User: A lone tryptophan stands out among the arginines and hydrophobic residues of this site on an Asgard-group methionine ABC transporter ATP-binding protein.

Target: MCRMVLAHMCVMTMNGALRDPFQYVKMGVGVGNFGETNMDVQPILDMKHITMRFGKRTLFEDVSISLHRGETVGVSGPSGGGKSTLLRIAVNLVTPTEGVVTFKGKDVNEWDPRELRRQMILVPQQATMFPGTVRDNLLWGLRIHKMKSTEQDLLDVLLQVNLEPKMLDRVAGNLSGGEKQRIAIARALLLRPDVLLLDEPTSALDEDSTLIVEATVNRVIAEREIGVLIVTHNREQAERFTSSVVEIGNSEARK

Starting minibinder: MNLEILLQMMDYDEVTLEEYKKAHAKIIEQAKKELSEEQLEFFIFMANQQLEKFKAYLKKKAKQ

Here is the predicted structure of the unmutated complex.
Amino acid sequence: MCRMVLAHMCVMTMNGALRDPFQYVKMGVGVGNFGETNMDVQPILDMKHITMRFGKRTLFEDVSISLHRGETVGVSGPSGGGKSTLLRIAVNLVTPTEGVVTFKGKDVNEWDPRELRRQMILVPQQATMFPGTVRDNLLWGLRIHKMKSTEQDLLDVLLQVNLEPKMLDRVAGNLSGGEKQRIAIARALLLRPDVLLLDEPTSALDEDSTLIVEATVNRVIAEREIGVLIVTHNREQAERFTSSVVEIGNSEARK
Amino acid sequence: MNLEILLQMMDYDEVTLEEYKKAHAKIIEQAKKELSEEQLEFFIFMANQQLEKFKAYLKKKAKQ
């Protein structure tokens, strides 16, 4: 039997090698499901009593979010900048009016910003493609952080985001919105983050692309013991993805 | 270009303050074309916070 066939069977089998990436990761997540004892350990991202004011407006007040490894938390609320601002506060792009954010037990203000943003990565609502190919886009962050990757690493991350290997050589600017969004997720995953912050990951997509990106997010959650914080104006979507949902919704504060 | 992507995918060790200020100004000029007056004020507030955090990073790096 060719080694290639055996390697393929190990990856694709539902049973024989326990190498089904979907089943293996799901079993691990199921054991470490929210509410399990290992989820009672210190949160990897902890946002405590976060208040954000600008001028006379209050975007939100006294918001607390705890996120553990392997956990997914949704943030729901009305359309506007308030939910997205919460993600920017988490990754220390914006300083809150009140409250404290810790990552791995350390105040985000005490972190080297390069190390923080390698380990906690914001994926914005509109995926931006850098000039060049999909390959060039996947390698961008690795170059910045002086990290190495193999060709197999690129192929593996494409598979994880439901894209085929032939995508590597396509011009990134020519991709559909859904394909661009999945490449943005893949680009982030190559940095091996501990937390992924998703800002309305499907709001700009048509229905078919939305379903594909949702399936992509679910696969990432199942396969990679990372914390995921998702903001969306679609409460039903947040509940599909997550073990818990935090509502922010001071209608007086738009943004 | 989204400001958050720019800041997350920027090589902080190879970007000068002058280059950062150029990008910052361009993003604000683009925002003036796209945002309401109220939205623009908040956008500029956030962008200025990020500029100050970059300046603080450069100061800390220079002392090391």

What can we know about editing this binder?

Advisor: All structures and binding outcomes here are computed, and none is measured. Each variant is compared with the parent, the best design so far.

User: Is F45Y with M46F and K53I an improvement or a regression?

Advisor: A large predicted regression, with no reliable pose. In the parent's third helix, F45 touches target M52 and F54, M46 meets target V94, and K53 hydrogen-bonds to target N92 and T95. Isoleucine cannot make those side-chain bonds, though any of the edits could be responsible.

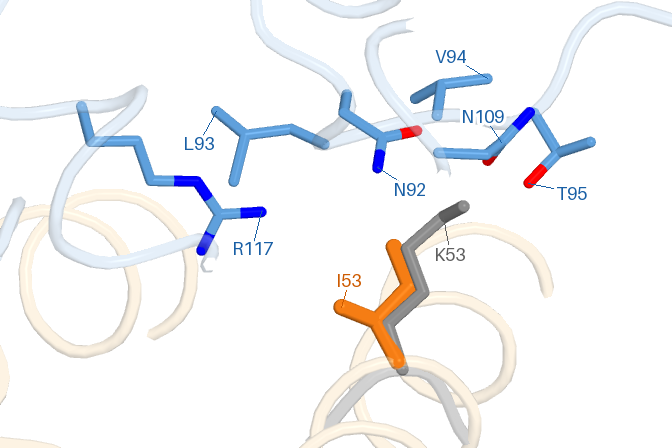
K53I near target N92 and T95, with the old side chain gray, the new orange and target residues blue. These views use one predicted model apiece and draw its polar contacts as dashes; only those that persist from model to model count as bonds in the text.

User: Would E4D, Q49E and K53V help or hurt?

Advisor: Hurt badly, the prediction says, leaving the placement uncertain. Binder E4, in the first helix, salt-bridges target R88, and aspartate has less reach. Binder Q49 and K53 both hydrogen-bond to target T95, so several polar links are at risk together.

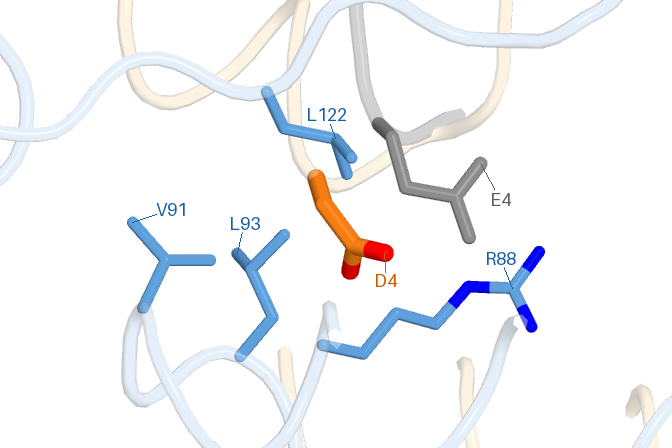
E4D overlaid on the parent's pose, near target R88, L93 and L122.

User: Is it true that Q39Y, M46S and K53L would leave binding unaffected?

Advisor: No, predicted binding drops sharply, without a trustworthy pose. Binder Q39 has no steady contact, but serine offers target V94 less hydrophobic surface, and leucine lacks lysine's hydrogen-bonding tip.

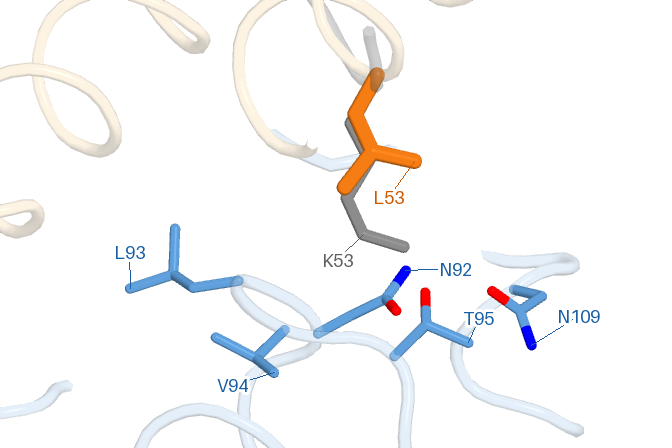
K53L overlaid on the parent's pose, near target N92 and T95.

User: Are Q8R, D11G and F45L neutral together?

Advisor: No, they model as very detrimental, with no dependable pose. Binder Q8 hydrogen-bonds to target L122's backbone, and the binder's loop residue D11 pairs with target R114 and K146. Adding arginine and removing an acid plausibly suits this positive patch poorly.

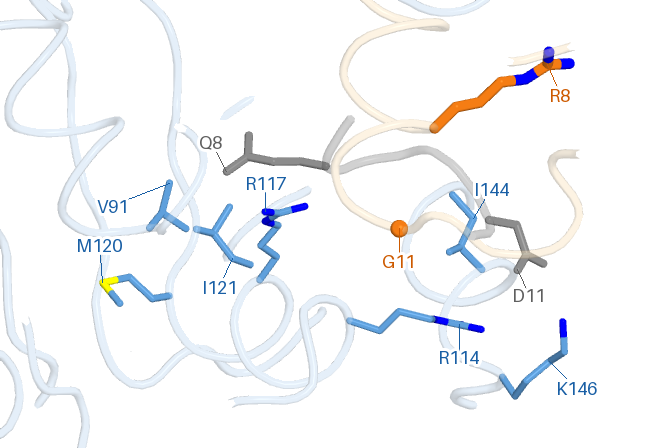
Q8R and D11G overlaid on the parent's pose, near target R114, R117 and K146.

User: Would I regret ordering L6M, Y12W and Q39E?

Advisor: No, predicted binding improves, and this becomes the parent. Binder positions 6 and 39 make no steady contact before or after. In the loop, W12 still rests on target P113 and R114 but loses tyrosine's hydrogen bond to target R117. The pose shifts, and binder D13 gains a salt bridge to target K146. Tryptophan's broader ring may help, but the contacts don't clearly explain the gain.

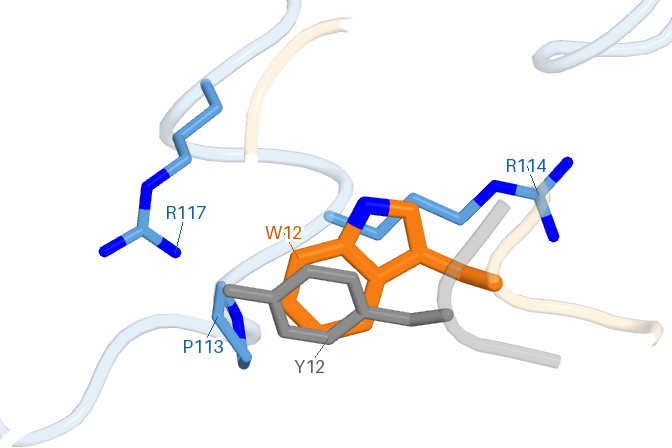
Y12W beside target P113, R114 and R117.

User: Quick question: do E38T, F42W and K53R make it bind better?

Advisor: No, it is predicted to bind far worse, with no settled pose. Binder E38 only grazes target R57, whereas binder F42 fits against target M52, F54, L59 and T85, where tryptophan may be too bulky. Arginine keeps K53's charge but changes its hydrogen-bonding geometry.

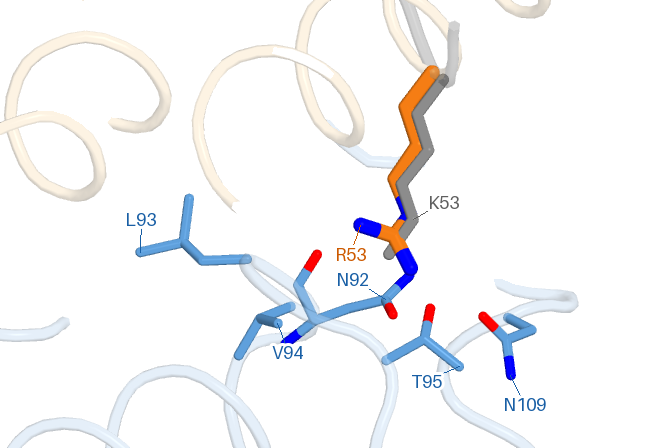
K53R overlaid on the parent's pose, near target N92 and T95.

User: Improvement or regression for Q8K, F42M and Q50S?

Advisor: A large computed regression, in a different pose. K8 loses the bond to target L122, and M42 loses target M52 and T85. Binder Q50 hydrogen-bonds to target R117 and the backbones of N92 and L93; the shorter serine merely brushes L93.

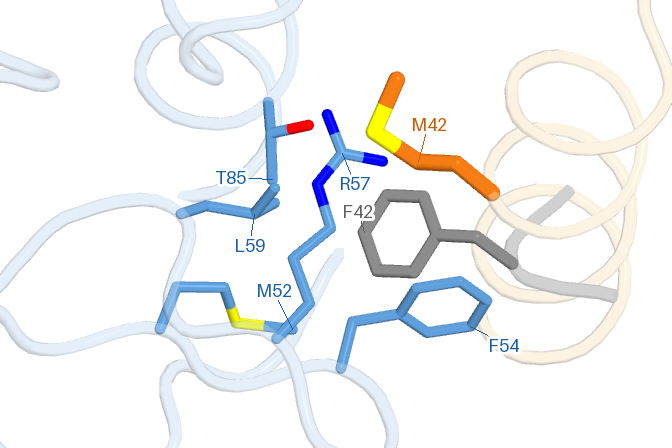
F42M among target M52, F54, L59 and T85.

User: Would Q8V, E38Y and F42L help or hurt?

Advisor: Neither, really, as modelled, so the parent stays. V8 loses the bond to target L122, and L42 trades target M52 and T85 for G81. Y38, however, lies against target F54 and R57 and hydrogen-bonds to the arginine, which may offset those losses.

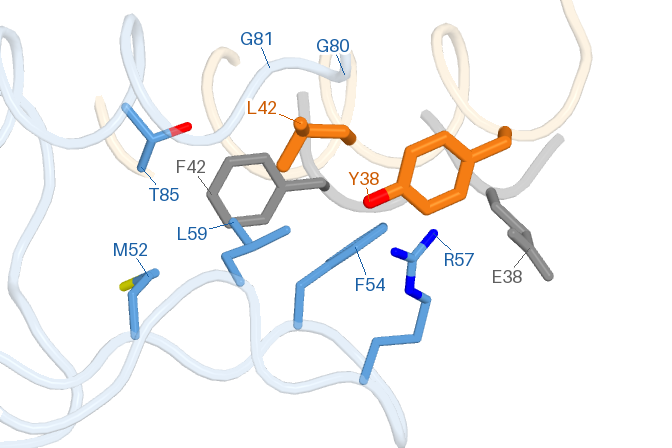
F42L and E38Y near target F54, R57, L59 and G81.

User: Would D13S, E38Q and Y57L leave binding unaffected?

Advisor: No, expected binding falls steeply and the pose shifts. Uncharged S13 loses the loop's salt bridges to target R114 and K146, a plausible cause. Q38 makes no steady contact, while L57, in the third helix, still touches target P113.

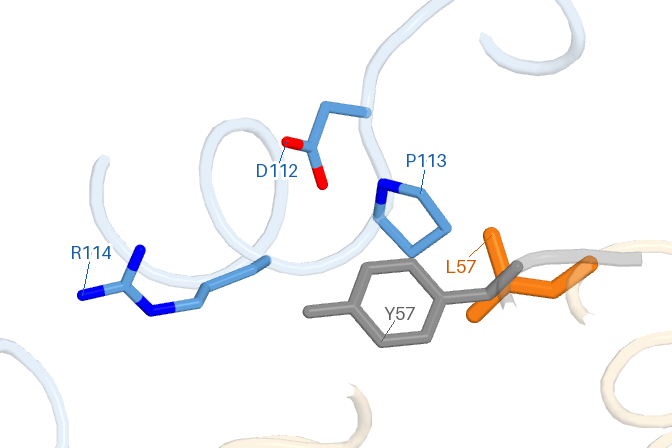
Y57L beside target P113 and R114.

User: Is combining E4D, D11S and F42M neutral?

Advisor: No, it is strongly detrimental in the prediction. D4 keeps the salt bridge to target R88 but loses target L93, and M42 again loses target M52 and T85. S11, like the parent's aspartate, makes only glancing contact. Binder Q50's backbone-directed hydrogen bonds also disappear, so the damage looks distributed.

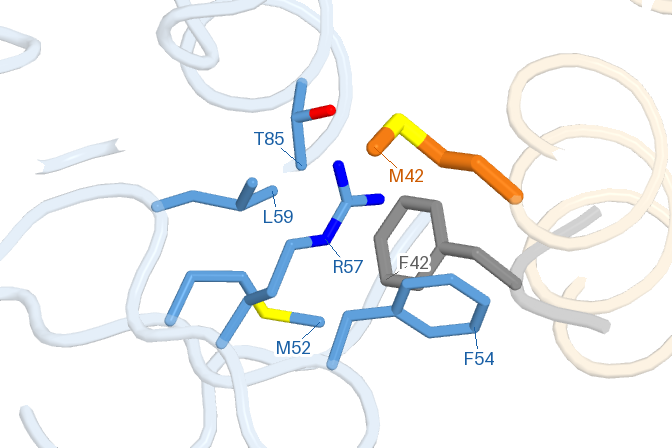
F42M near target M52, F54, L59 and T85.

User: Would I regret ordering M10R, E41D and Q50A?

Advisor: Probably; predicted binding gets worse and the pose shifts. Binder position 10 still skims target I144, and D41 still touches target F54. The clearest change is A50, whose methyl group cannot replace glutamine's hydrogen bonds to target N92, L93 and R117.

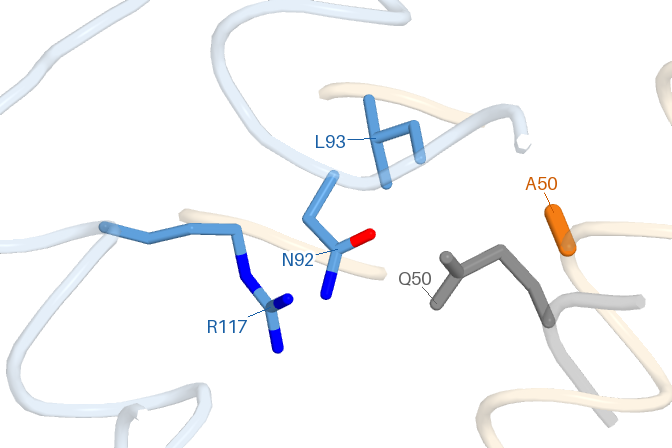
Q50A beside target N92, L93 and R117.

User: Do L7N, M9H and K53E make it bind better?

Advisor: No, modelled binding is much worse, with no credible pose. Binder L7 leans on target L93, and binder M9 nestles against target F130, R187 and the tryptophan, W140. Polar replacements probably suit these surfaces poorly, and E53 cannot donate lysine's hydrogen bond to target N92's backbone.

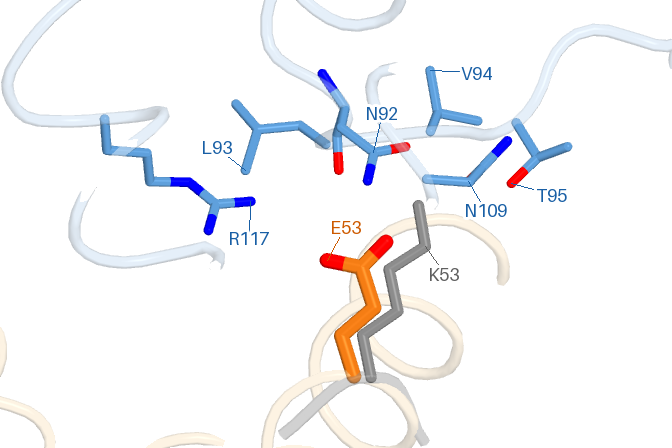
K53E overlaid on the parent's pose, near target N92 and T95.

User: Are Q8I, E38Q and Q49G an improvement or a regression?

Advisor: A predicted regression. I8 touches target L93 instead of bonding to L122, Q38 loses a faint contact with target R57, and G49 gives up the bond to target T95. Glycine may also loosen the helix. Since the Q8V variant holds level, losing Q8's bond needn't be the explanation.

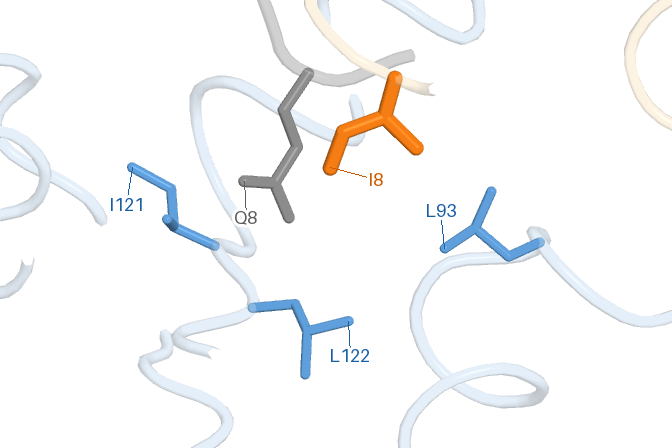
Q8I near target L93 and L122.

User: Would I5Y, F45H and Q49E help or hurt?

Advisor: Help, by the prediction, and this becomes the parent. In the first helix, Y5 keeps isoleucine's contacts with target P124 and T128, adds F130 and R187, and hydrogen-bonds to R187. A ring with a hydroxyl suits that mixed surface. H45 still touches target F54. E49 keeps the bond to target T95's backbone, adds one to its side chain and meets V94. Credit can't be divided, but Q49E is evidently tolerable here despite its earlier showing.

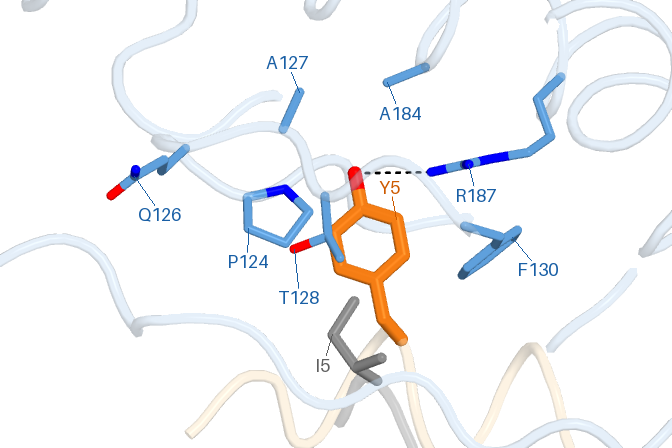
I5Y among target P124, T128, F130 and R187.

User: Is it true that E4D, K26E and Q30E would leave binding unaffected?

Advisor: No, computed binding drops greatly. D4 retains the salt bridge to target R88 but loses target P124, and binder Y5 slips off target F130. Binder positions 26 and 30, in the second helix, have no steady target contact. That points toward the shortened acid, though the added charges could act indirectly.

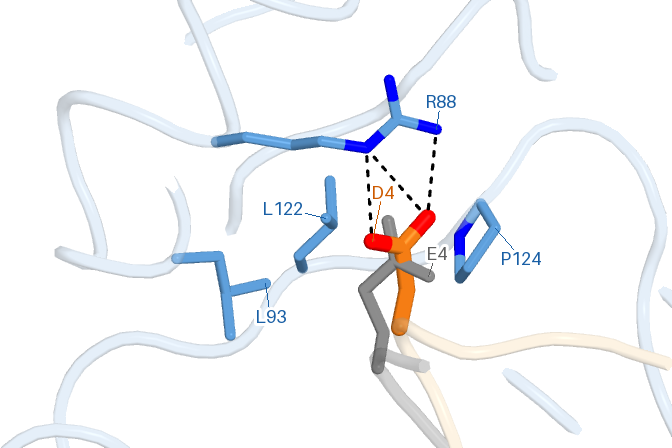
E4D near target R88, L93, L122 and P124.

User: Which design comes out best, and what does this target want?

Advisor: The best carries I5Y, L6M, Y12W, Q39E, F45H and Q49E. It has a confident modelled interface and far better predicted binding than the start.

Final sequence: MNLEYMLQMMDWDEVTLEEYKKAHAKIIEQAKKELSEEELEFFIHMANEQLEKFKAYLKKKAKQ

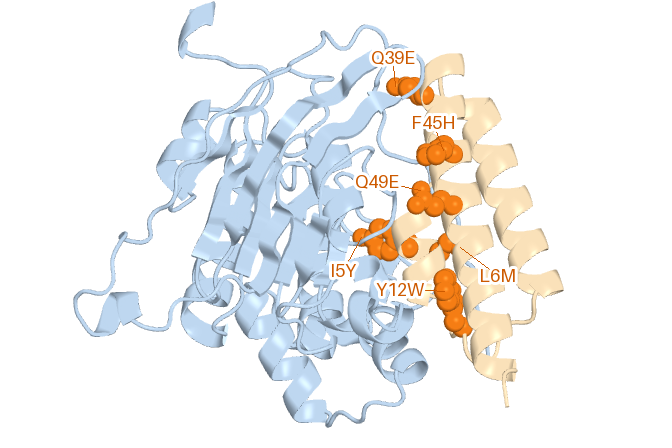
The final complex, with the target pale blue, the binder pale orange and the changed side chains as orange spheres.

In the binder's first helix, the predictions favor glutamate at 4 for target R88, tyrosine at 5 for target F130 and R187, and methionine at 9 against target W140. In the loop, they favor tryptophan at 12 on target P113 and R114, flanked by aspartates facing target R114 and K146.

In the third helix, they favor phenylalanine at 42 against target M52 and F54, and hydrogen-bonding side chains along target N92 to T95: glutamate at 49, glutamine at 50 and lysine at 53.

They argue against E4D, F42M, trimming Q50 or replacing K53, since every variant doing so fares worse. Edits always come in groups, so these preferences remain inferences.